# Reading a nanobody interface, swap by swap

The starting design is a 117-residue nanobody that finds no convincing position on its target, a plasmid stabilization system protein from Methanospirillum (possibly just one domain of it). Every structure and binding verdict here comes from computation, not experiment.

Target: MYTLHYSNHAKRALKNLDHQVGKRIYQILESIKENPRAHIEEMKRPKGAEILYKYRIGEYRVIMSLYDNELVVLVIDIGPRRIIYKKYGGKG

Starting nanobody: QVQLQESGGGLVQAGGSLRLSCKASGIILSRTATTWYRQAPGKERELVALITTSGRTLTVDSVKGRFTISRDNVQNTVYLEMNNLKPEDTAVYYCNADDQPTFEDYWGQGTQVTVSS

Folding the sequences together gives this model.
């Protein structure tokens, strides 16, 4: 089972959401840590950029780094689809 | 009251080594996730390494193989061992302890690391 670690930015993003929405997102993310690869998709990124993954929860996207050898999922960011795409997306 | 105290920074030649310490009071680090961040002048703060409550560790690609994070539960201290230092590692290094269930987190004051060529 993977351990989820929320980055400082991701924690702030969750806290800035409506309390019930943030709680729901947190609970869903905790539920996928048993098998994160079954739920997440590799994100299309600019050439040479770090490999990141996305997970859809309604209108929100969760950005993650996945470390299989360490069994850690680092949650990088959480936000509305359009904002996340602007920050992390690229051609692809 | 929670306090995190970083120490161990300084001036070092490229290729050198330093060990940073983050000593905590008012919080038990074995019950929190502890993360080292760094911030170079004019740059955004970036994650460098983390250690989970279960003791799993992660270092980012830019320092992989050079930096090692560890925890001493008796001393309630987290360390960052930095080897083969490069000028691009120059930054203020911050310790962050956070309670992942509640997301309450705490920061130290930072310790300066300067790597000269």
């Amino acid at each position: 089972m993977y351990t989820l670690h929320y980055s400082n930015h991701a924690k702030r993003a969750l806290k800035n959401l409506d309390h019930q929405v943030g709680k729901r997102i947190y609970q869903i993310l905790e539920s996928i840590k048993e098998n994160p690869r079954a739920h997440i998709e590799e994100m299309k990124r600019p050439k040479g950029a770090e490999i990141l993954y996305k997970y859809r929860i309604g209108e929100y996207r969760v950005i993650m780094s996945l470390y299989d050898n360490e069994l850690v999922v680092l949650v990088i960011d959480i936000g509305p689809r359009r904002i996340i795409y602007k920050k992390y997306g690229g051609k692809g | 009251q929670v306090q995190l105290q970083e120490s161990g920074g300084g001036l070092v030649q490229a290729g050198g080594s330093l060990r940073l310490s983050c000593k905590a009071s008012g919080i038990i680090l074995s019950r929190t996730a502890t993360t080292w961040y760094r911030q170079a002048p004019g740059k955004e703060r970036e994650l460098v390494a983390l250690i989970t409550t279960s003791g799993r560790t992660l270092t980012v690609d830019s320092v992989k193989g050079r930096f090692t994070i560890s925890r001493d539960n008796v001393q309630n201290t987290v360390y960052l061992e930095m080897n083969n230092l490069k000028p691009e590692d120059t930054a203020v290094y911050y310790c962050n302890a956070d309670d992942q269930p509640t997301f309450e987190d705490y920061w130290g004051q930072g310790t300066q690391v300067t790597v000269s060529s």

Residues are numbered sequentially along each chain, not by an antibody scheme. Swaps are always in the binder, and each round is compared with the reference, the best design so far.

## The CDR2 and CDR3 loops

Q: In round 1, does R56L/P101I weaken predicted binding?

A: Yes, it does. CDR2 loses a positive charge and CDR3 a rigid proline, both replaced by greasy side chains. Neither design docks convincingly, so contacts cannot explain the drop. The start remains the reference.

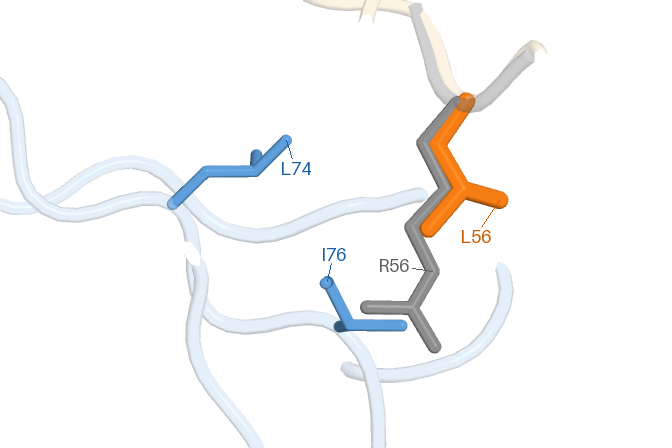
R56L near target L74 and I76, with the old binder laid onto the new pose, the old side chain gray, the new one orange and target residues blue. Each close-up shows one of several predicted models, with close polar atoms joined by dashes; a bond that most other predictions lack is treated as absent in the text.

Q: In round 2, does D99Y/P101R strengthen predicted binding?

A: Yes, it strengthens it, and the pair becomes the reference. The binder now settles into a pose, yet Y99 holds no lasting contact and R101 only grazes target Y26. Removing a proline and an acid may let CDR3 take a more suitable shape, but neither swap can be credited alone.

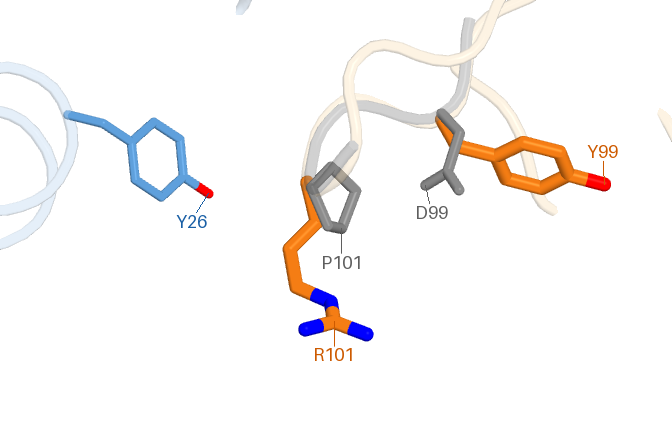
P101R and D99Y, with target Y26.

Q: In round 3, what is the impact of R56K/Q100L?

A: Predicted binding strength falls sharply, and the pose becomes unreliable. In the reference, R56 hydrogen-bonds to target T3 and the L71 backbone, and lies against L71 and V72. Binder Q100 rests on target H5 and Y6, bonding to the Y6 backbone. Lysine lacks arginine's broad bonding head, and leucine's side chain cannot hydrogen-bond, so either could be responsible. We keep neither.

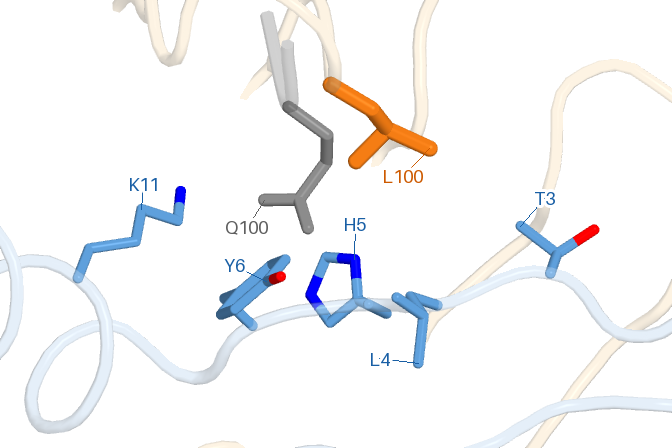
Q100L, with target T3, L4, H5, Y6 and K11.

Q: In round 4, is the effect of L50R/D105E on predicted affinity positive, negative or null?

A: Negative, and the pair is dropped. Binder L50 had leaned on target H5, while D105 formed a salt bridge with target K11. The variant has no dependable pose. Arginine may bring charge into a snug spot, or the longer glutamate may misplace its acid.

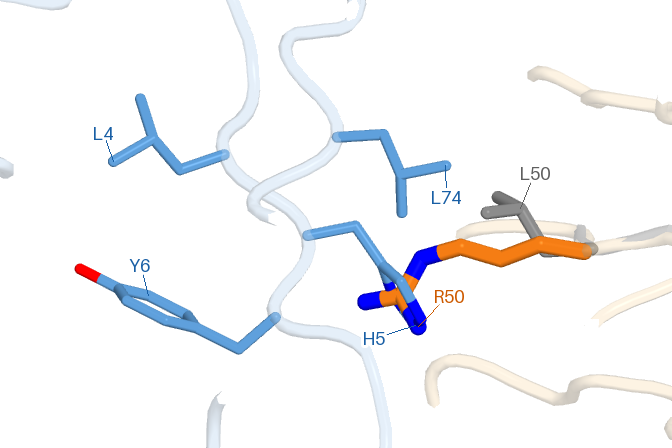
L50R laid onto the earlier design's pose, with target L4, H5, Y6 and L74.

Q: In round 5, how is predicted binding affected by R56S/F103D?

A: Very negatively, with no clear pose left, so the reference stays. Serine is probably too short for R56's hydrogen bonds. Binder F103 had nestled among target Y6, K11, L14, K15 and Y26. Those lysines might seem to invite aspartate, but their hydrocarbon stems, with the leucine and tyrosines, offer a ring a largely nonpolar seat. The two swaps' shares cannot be separated.

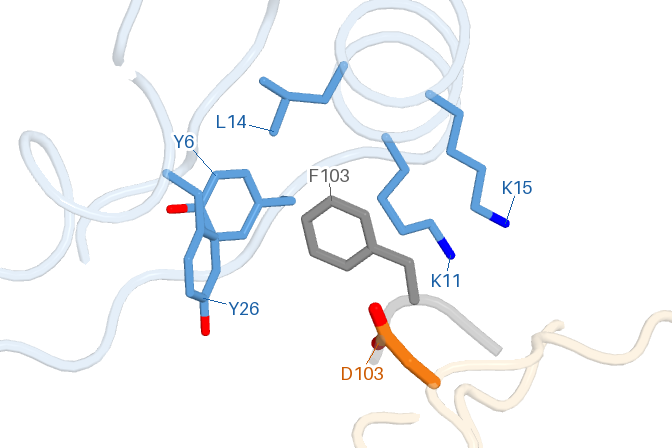
F103D laid onto the earlier design's pose, with target Y6, K11, L14, K15 and Y26.

## Side chains facing the target's strands and helices

Q: In round 6, if L58I is made, does predicted binding suffer?

A: No, it actually improves, and I58 is carried forward. Leucine at this CDR2 position touches target Y67 and V72. Isoleucine keeps both and adds E70. The two side chains are equal in size, so branching nearer the backbone presumably fits this surface better.

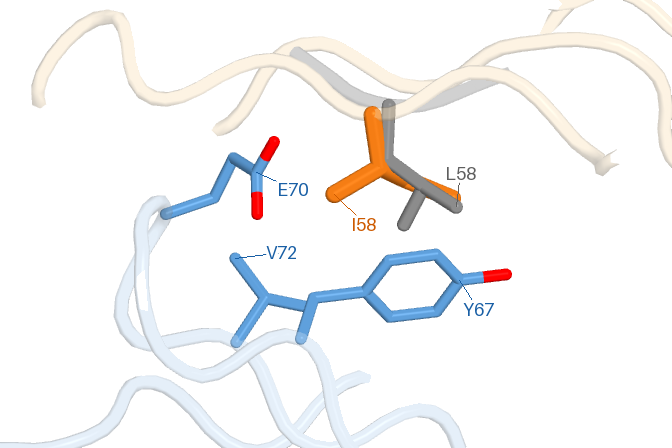
L58I, with target Y67, E70 and V72.

Q: In round 7, does F103Q weaken predicted binding?

A: Yes, greatly, and we keep phenylalanine. With this swap alone, the model can no longer place the binder with confidence. Flexible, polar glutamine seems a poor substitute for a flat ring among target Y6, L14, Y26 and the lysine stems.

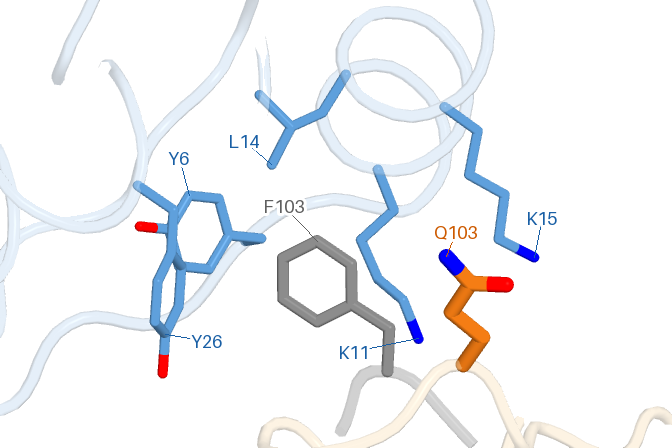
F103Q, with target Y6, K11, L14, K15 and Y26.

Q: In round 8, does L50F/T52L strengthen predicted binding?

A: Yes, it does, and both CDR2 swaps enter the reference. L50 reached only target H5, whereas F50 also covers V72 and L74. T52 touched target T3, and L52 adds H5. Larger nonpolar side chains plausibly fill the space over these strands.

Neighbors adjust too. Binder T35 gains a hydrogen bond to target H5, and binder L47 meets target S7. R56 trades a bond to the target's M1 backbone for one to the E70 backbone and stops packing against L71, while binder Q100 loses its packing on target Y6.

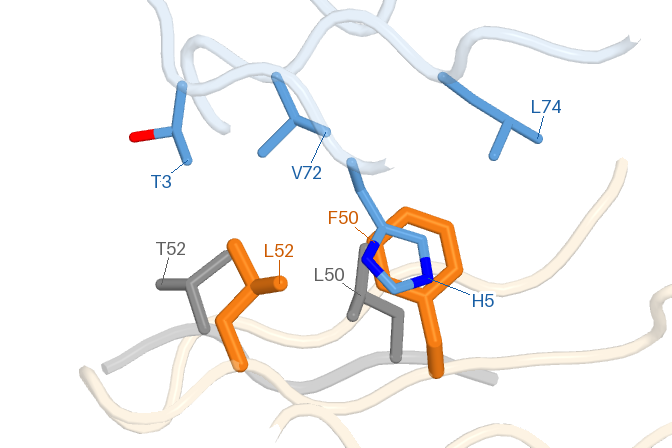
L50F and T52L, with target T3, H5, V72 and L74.

## Around CDR1 and CDR2

Q: In round 9, what is the impact of T35S?

A: Predicted binding strength is essentially unaffected, so T35 stays. This CDR1 threonine hydrogen-bonds to target H5, while serine merely brushes it, and binder L47 loses contact with target S7. Apparently neither contact carries much weight.

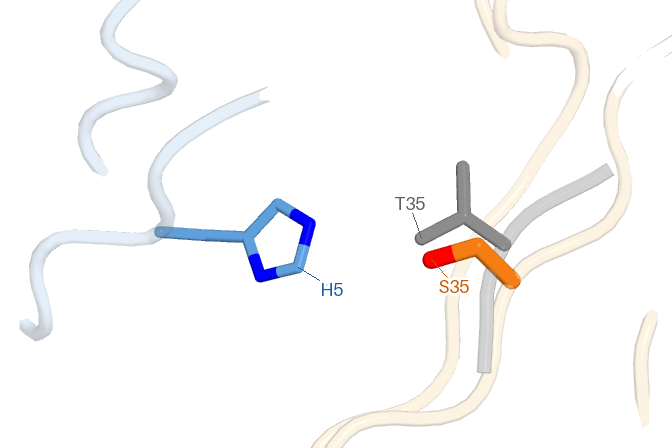
T35S, with target H5.

Q: In round 10, is the effect of S54D on predicted affinity positive, negative or null?

A: Positive, and D54 joins the reference. Neither serine nor aspartate at this CDR2 position touches the target consistently, so contacts do not explain the gain. An effect on loop shape or long-range charge attraction is only a guess.

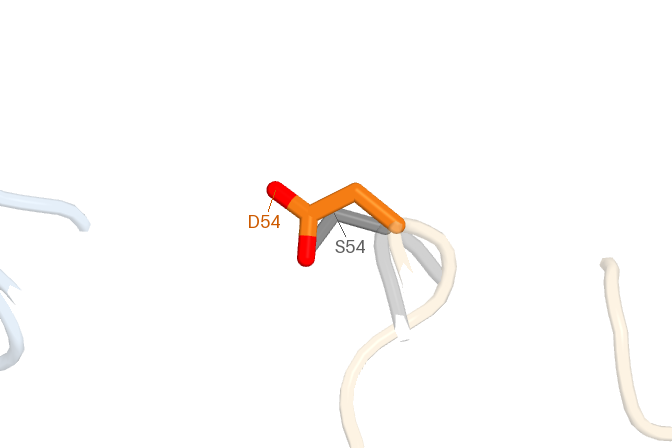
S54D, with no target residue close enough to draw.

Q: In round 11, how is predicted binding affected by I28L/T53S?

A: It isn't, really, and the reference stands. Position 28 in CDR1 and position 53 in CDR2 make no lasting target contact before or after, which fits a quiet response to conservative swaps.

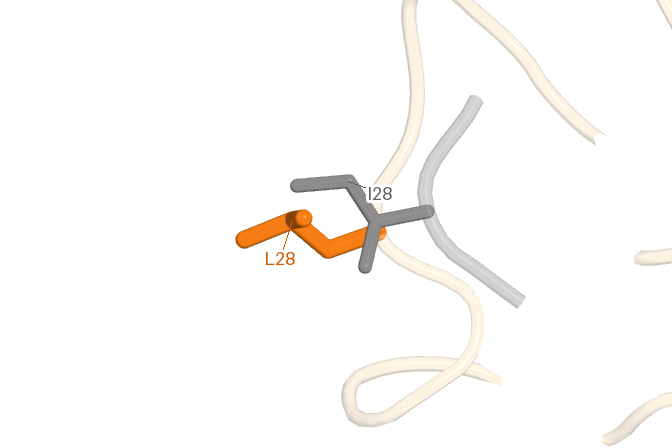
I28L, with no target residue close enough to draw.

## CDR3 at the helices, CDR2 at the strands

Q: In round 12, if F103R is made, does predicted binding suffer?

A: Yes, it suffers, and F103 stays. Of the ring's target partners, arginine keeps only K15, and the backbone hydrogen bond to that lysine goes. Binder D105 exchanges its salt bridge with target K11 for a hydrogen bond to N8, while the binder's T102 backbone bonds to K11. Length evidently cannot replace the ring's shape, and a positive charge between lysines may also hurt.

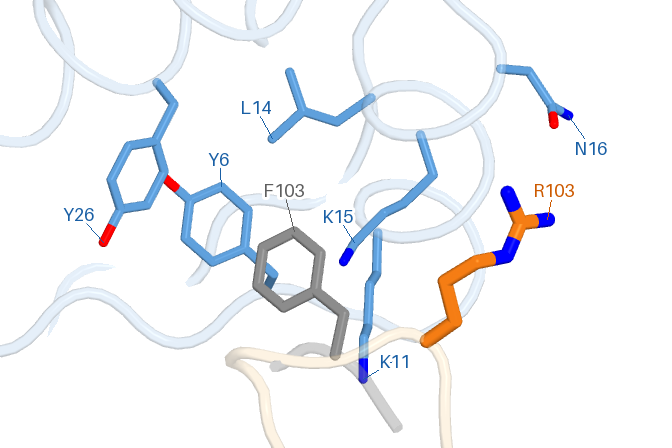
F103R, with target Y6, K11, L14, K15, N16 and Y26.

Q: In round 13, does T53S alone weaken predicted binding?

A: No, binding looks unaffected, and we leave T53 in place. Neither side chain engages the target steadily. Together with round 11, this suggests that I28L is also neutral, rather than two effects cancelling.

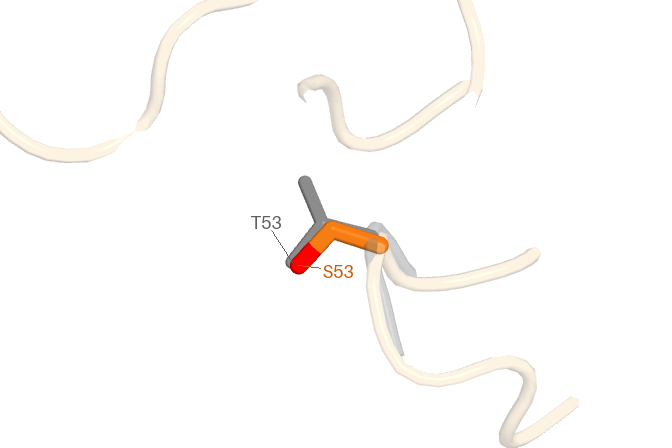
T53S, with no target residue close enough to draw.

Q: In round 14, does L52N strengthen predicted binding?

A: No, binding gets much weaker in the model, so L52 stays. Leucine sits firmly on target T3 and H5, while asparagine only skims those residues and V72. Binder R56 also loses its hydrogen bond to target T3, though it picks up the M1 backbone and V72. With similar bulk but a polar tip, asparagine suggests that nonpolar packing matters here.

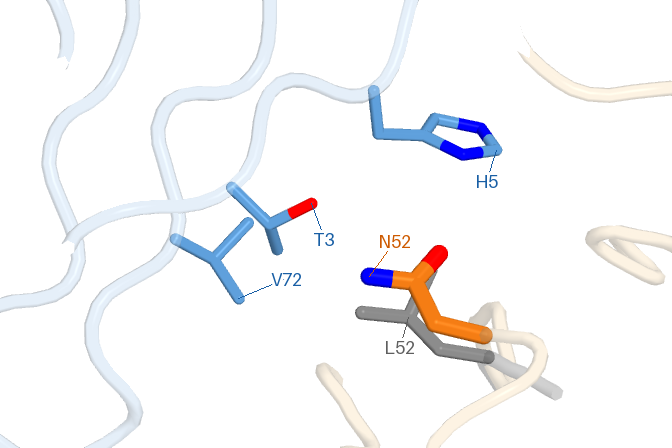
L52N, with target T3, H5 and V72.

Q: In round 15, what is the impact of I58L/F103V?

A: Predicted binding strength decreases steeply, and both swaps are discarded. L58 gives up target E70, undoing round 6. V103 is nonpolar but small, and retains only its packing against target K15. Again the binder's T102 backbone bonds to target K11 as D105's salt bridge disappears. More contacts vanish at 103, but both swaps may contribute.

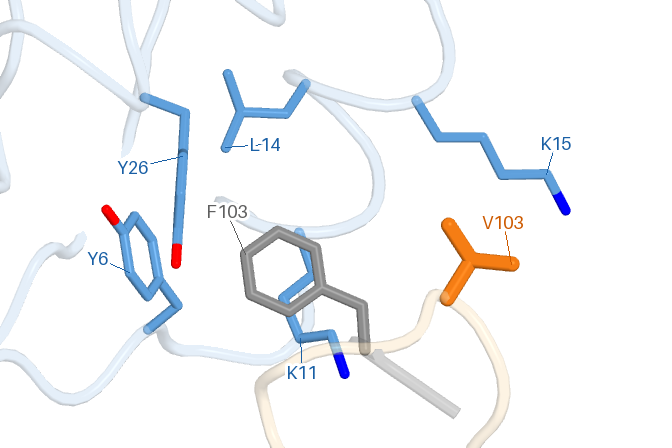
F103V, with target Y6, K11, L14, K15 and Y26.

Q: In round 16, is the effect of F50L/I58L on predicted affinity positive, negative or null?

A: Strongly negative, so the reference holds. L50 keeps target H5 but loses V72 and L74. Binder T35 loses its bond to target H5, and binder L52 leaves target T3. Here L58 touches the same residues as I58, so the contacts point toward the missing ring, although round 6 suggests that leucine at 58 also costs something.

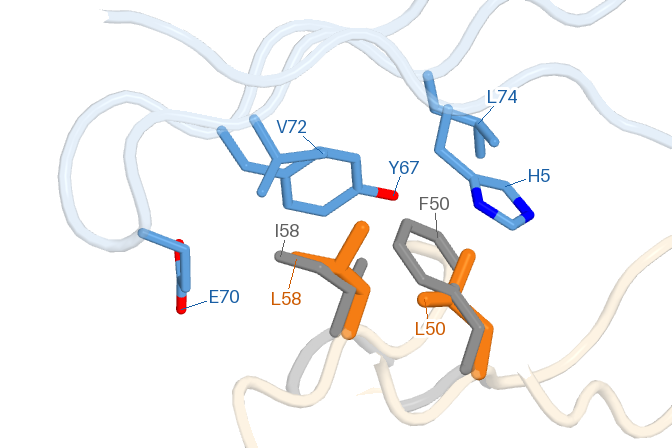
I58L and F50L, with target H5, Y67, E70, V72 and L74.

Q: In round 17, how is predicted binding affected by F103A?

A: Negatively, and the swap is not kept. Alanine makes only glancing contact with target K11 and K15 and none with Y6, L14 or Y26. Once more the binder's T102 backbone takes up target K11 and D105's salt bridge goes. The ring seems both to fill its site and to hold CDR3 in position.

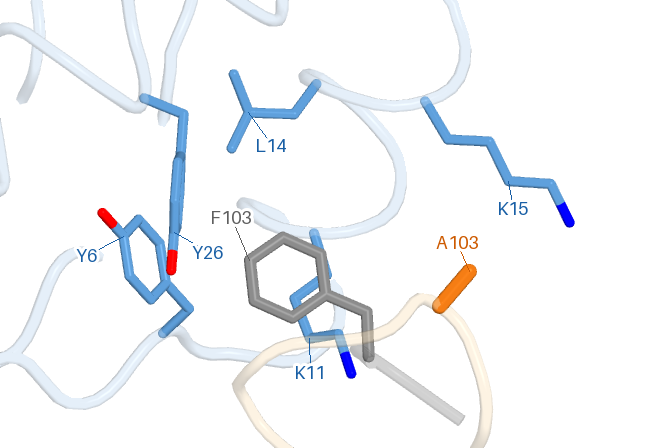
F103A, with target Y6, K11, L14, K15 and Y26.

Q: In round 18, if D98N/F103Y is made, does predicted binding suffer?

A: Yes, severely, and we keep neither. D98's salt bridge with target K11 becomes a neutral hydrogen bond and packing. Y103, though aromatic, rests only on target K15. The binder's Y99 and T102 backbones bond to target K11, but D105's salt bridge and T35's bond to target H5 are lost. Tyrosine's hydroxyl may not fit, or the lost charge may unsettle the loop; this pair cannot tell us which.

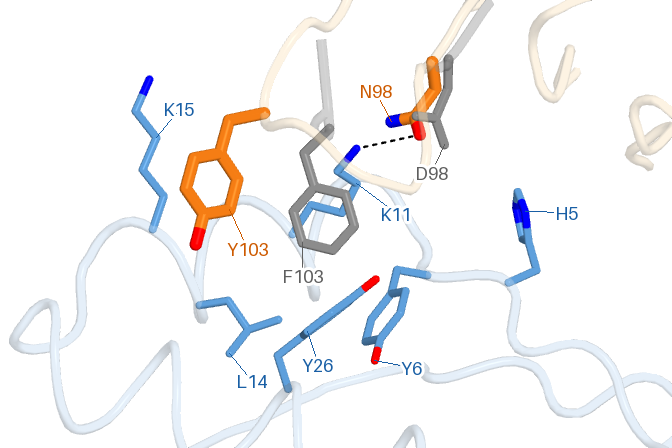
F103Y and D98N, with target H5, Y6, K11, L14, K15 and Y26.

## The whole interface

The best design is the reference from round 10, carrying L50F/T52L/S54D/L58I/D99Y/P101R. It has a confidently modelled interface and is predicted to bind far better than the start.

Final nanobody: QVQLQESGGGLVQAGGSLRLSCKASGIILSRTATTWYRQAPGKERELVAFILTDGRTITVDSVKGRFTISRDNVQNTVYLEMNNLKPEDTAVYYCNADYQRTFEDYWGQGTQVTVSS

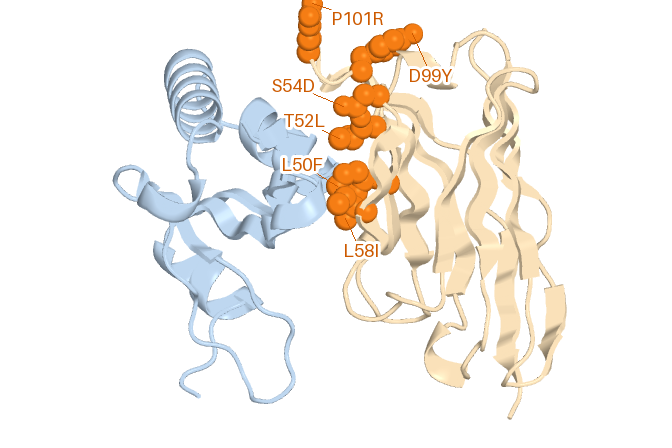
The final complex, with the target pale blue, the binder pale orange and side chains that differ from the start as orange spheres.

What does this target want? At its helices, the predictions favor phenylalanine at binder position 103, seated among target Y6, K11, L14, K15 and Y26, with the acids D98 and D105 pairing with K11. Binder framework residues Y37 and W107 rest against target N8, though neither is tested.

Across the target's strands, they favor nonpolar bulk: an aromatic ring at binder position 50 over H5, V72 and L74, leucine at 52 over T3 and H5, and isoleucine at 58 against Y67, V72 and nearby E70. Binder R56 adds hydrogen bonds to target T3 and the backbones of E70 and L71, although no swap tests it alone. Binder D54 and the Y99/R101 pair are favored for reasons the contacts leave open, while positions 28, 35 and 53 tolerate the conservative swaps tried.

The predictions argue against small, polar or charged replacements at 103 and against asparagine at 52. Less certainly, since those swaps come in pairs, they discourage shrinking 50, replacing R56 or altering the acids around target K11.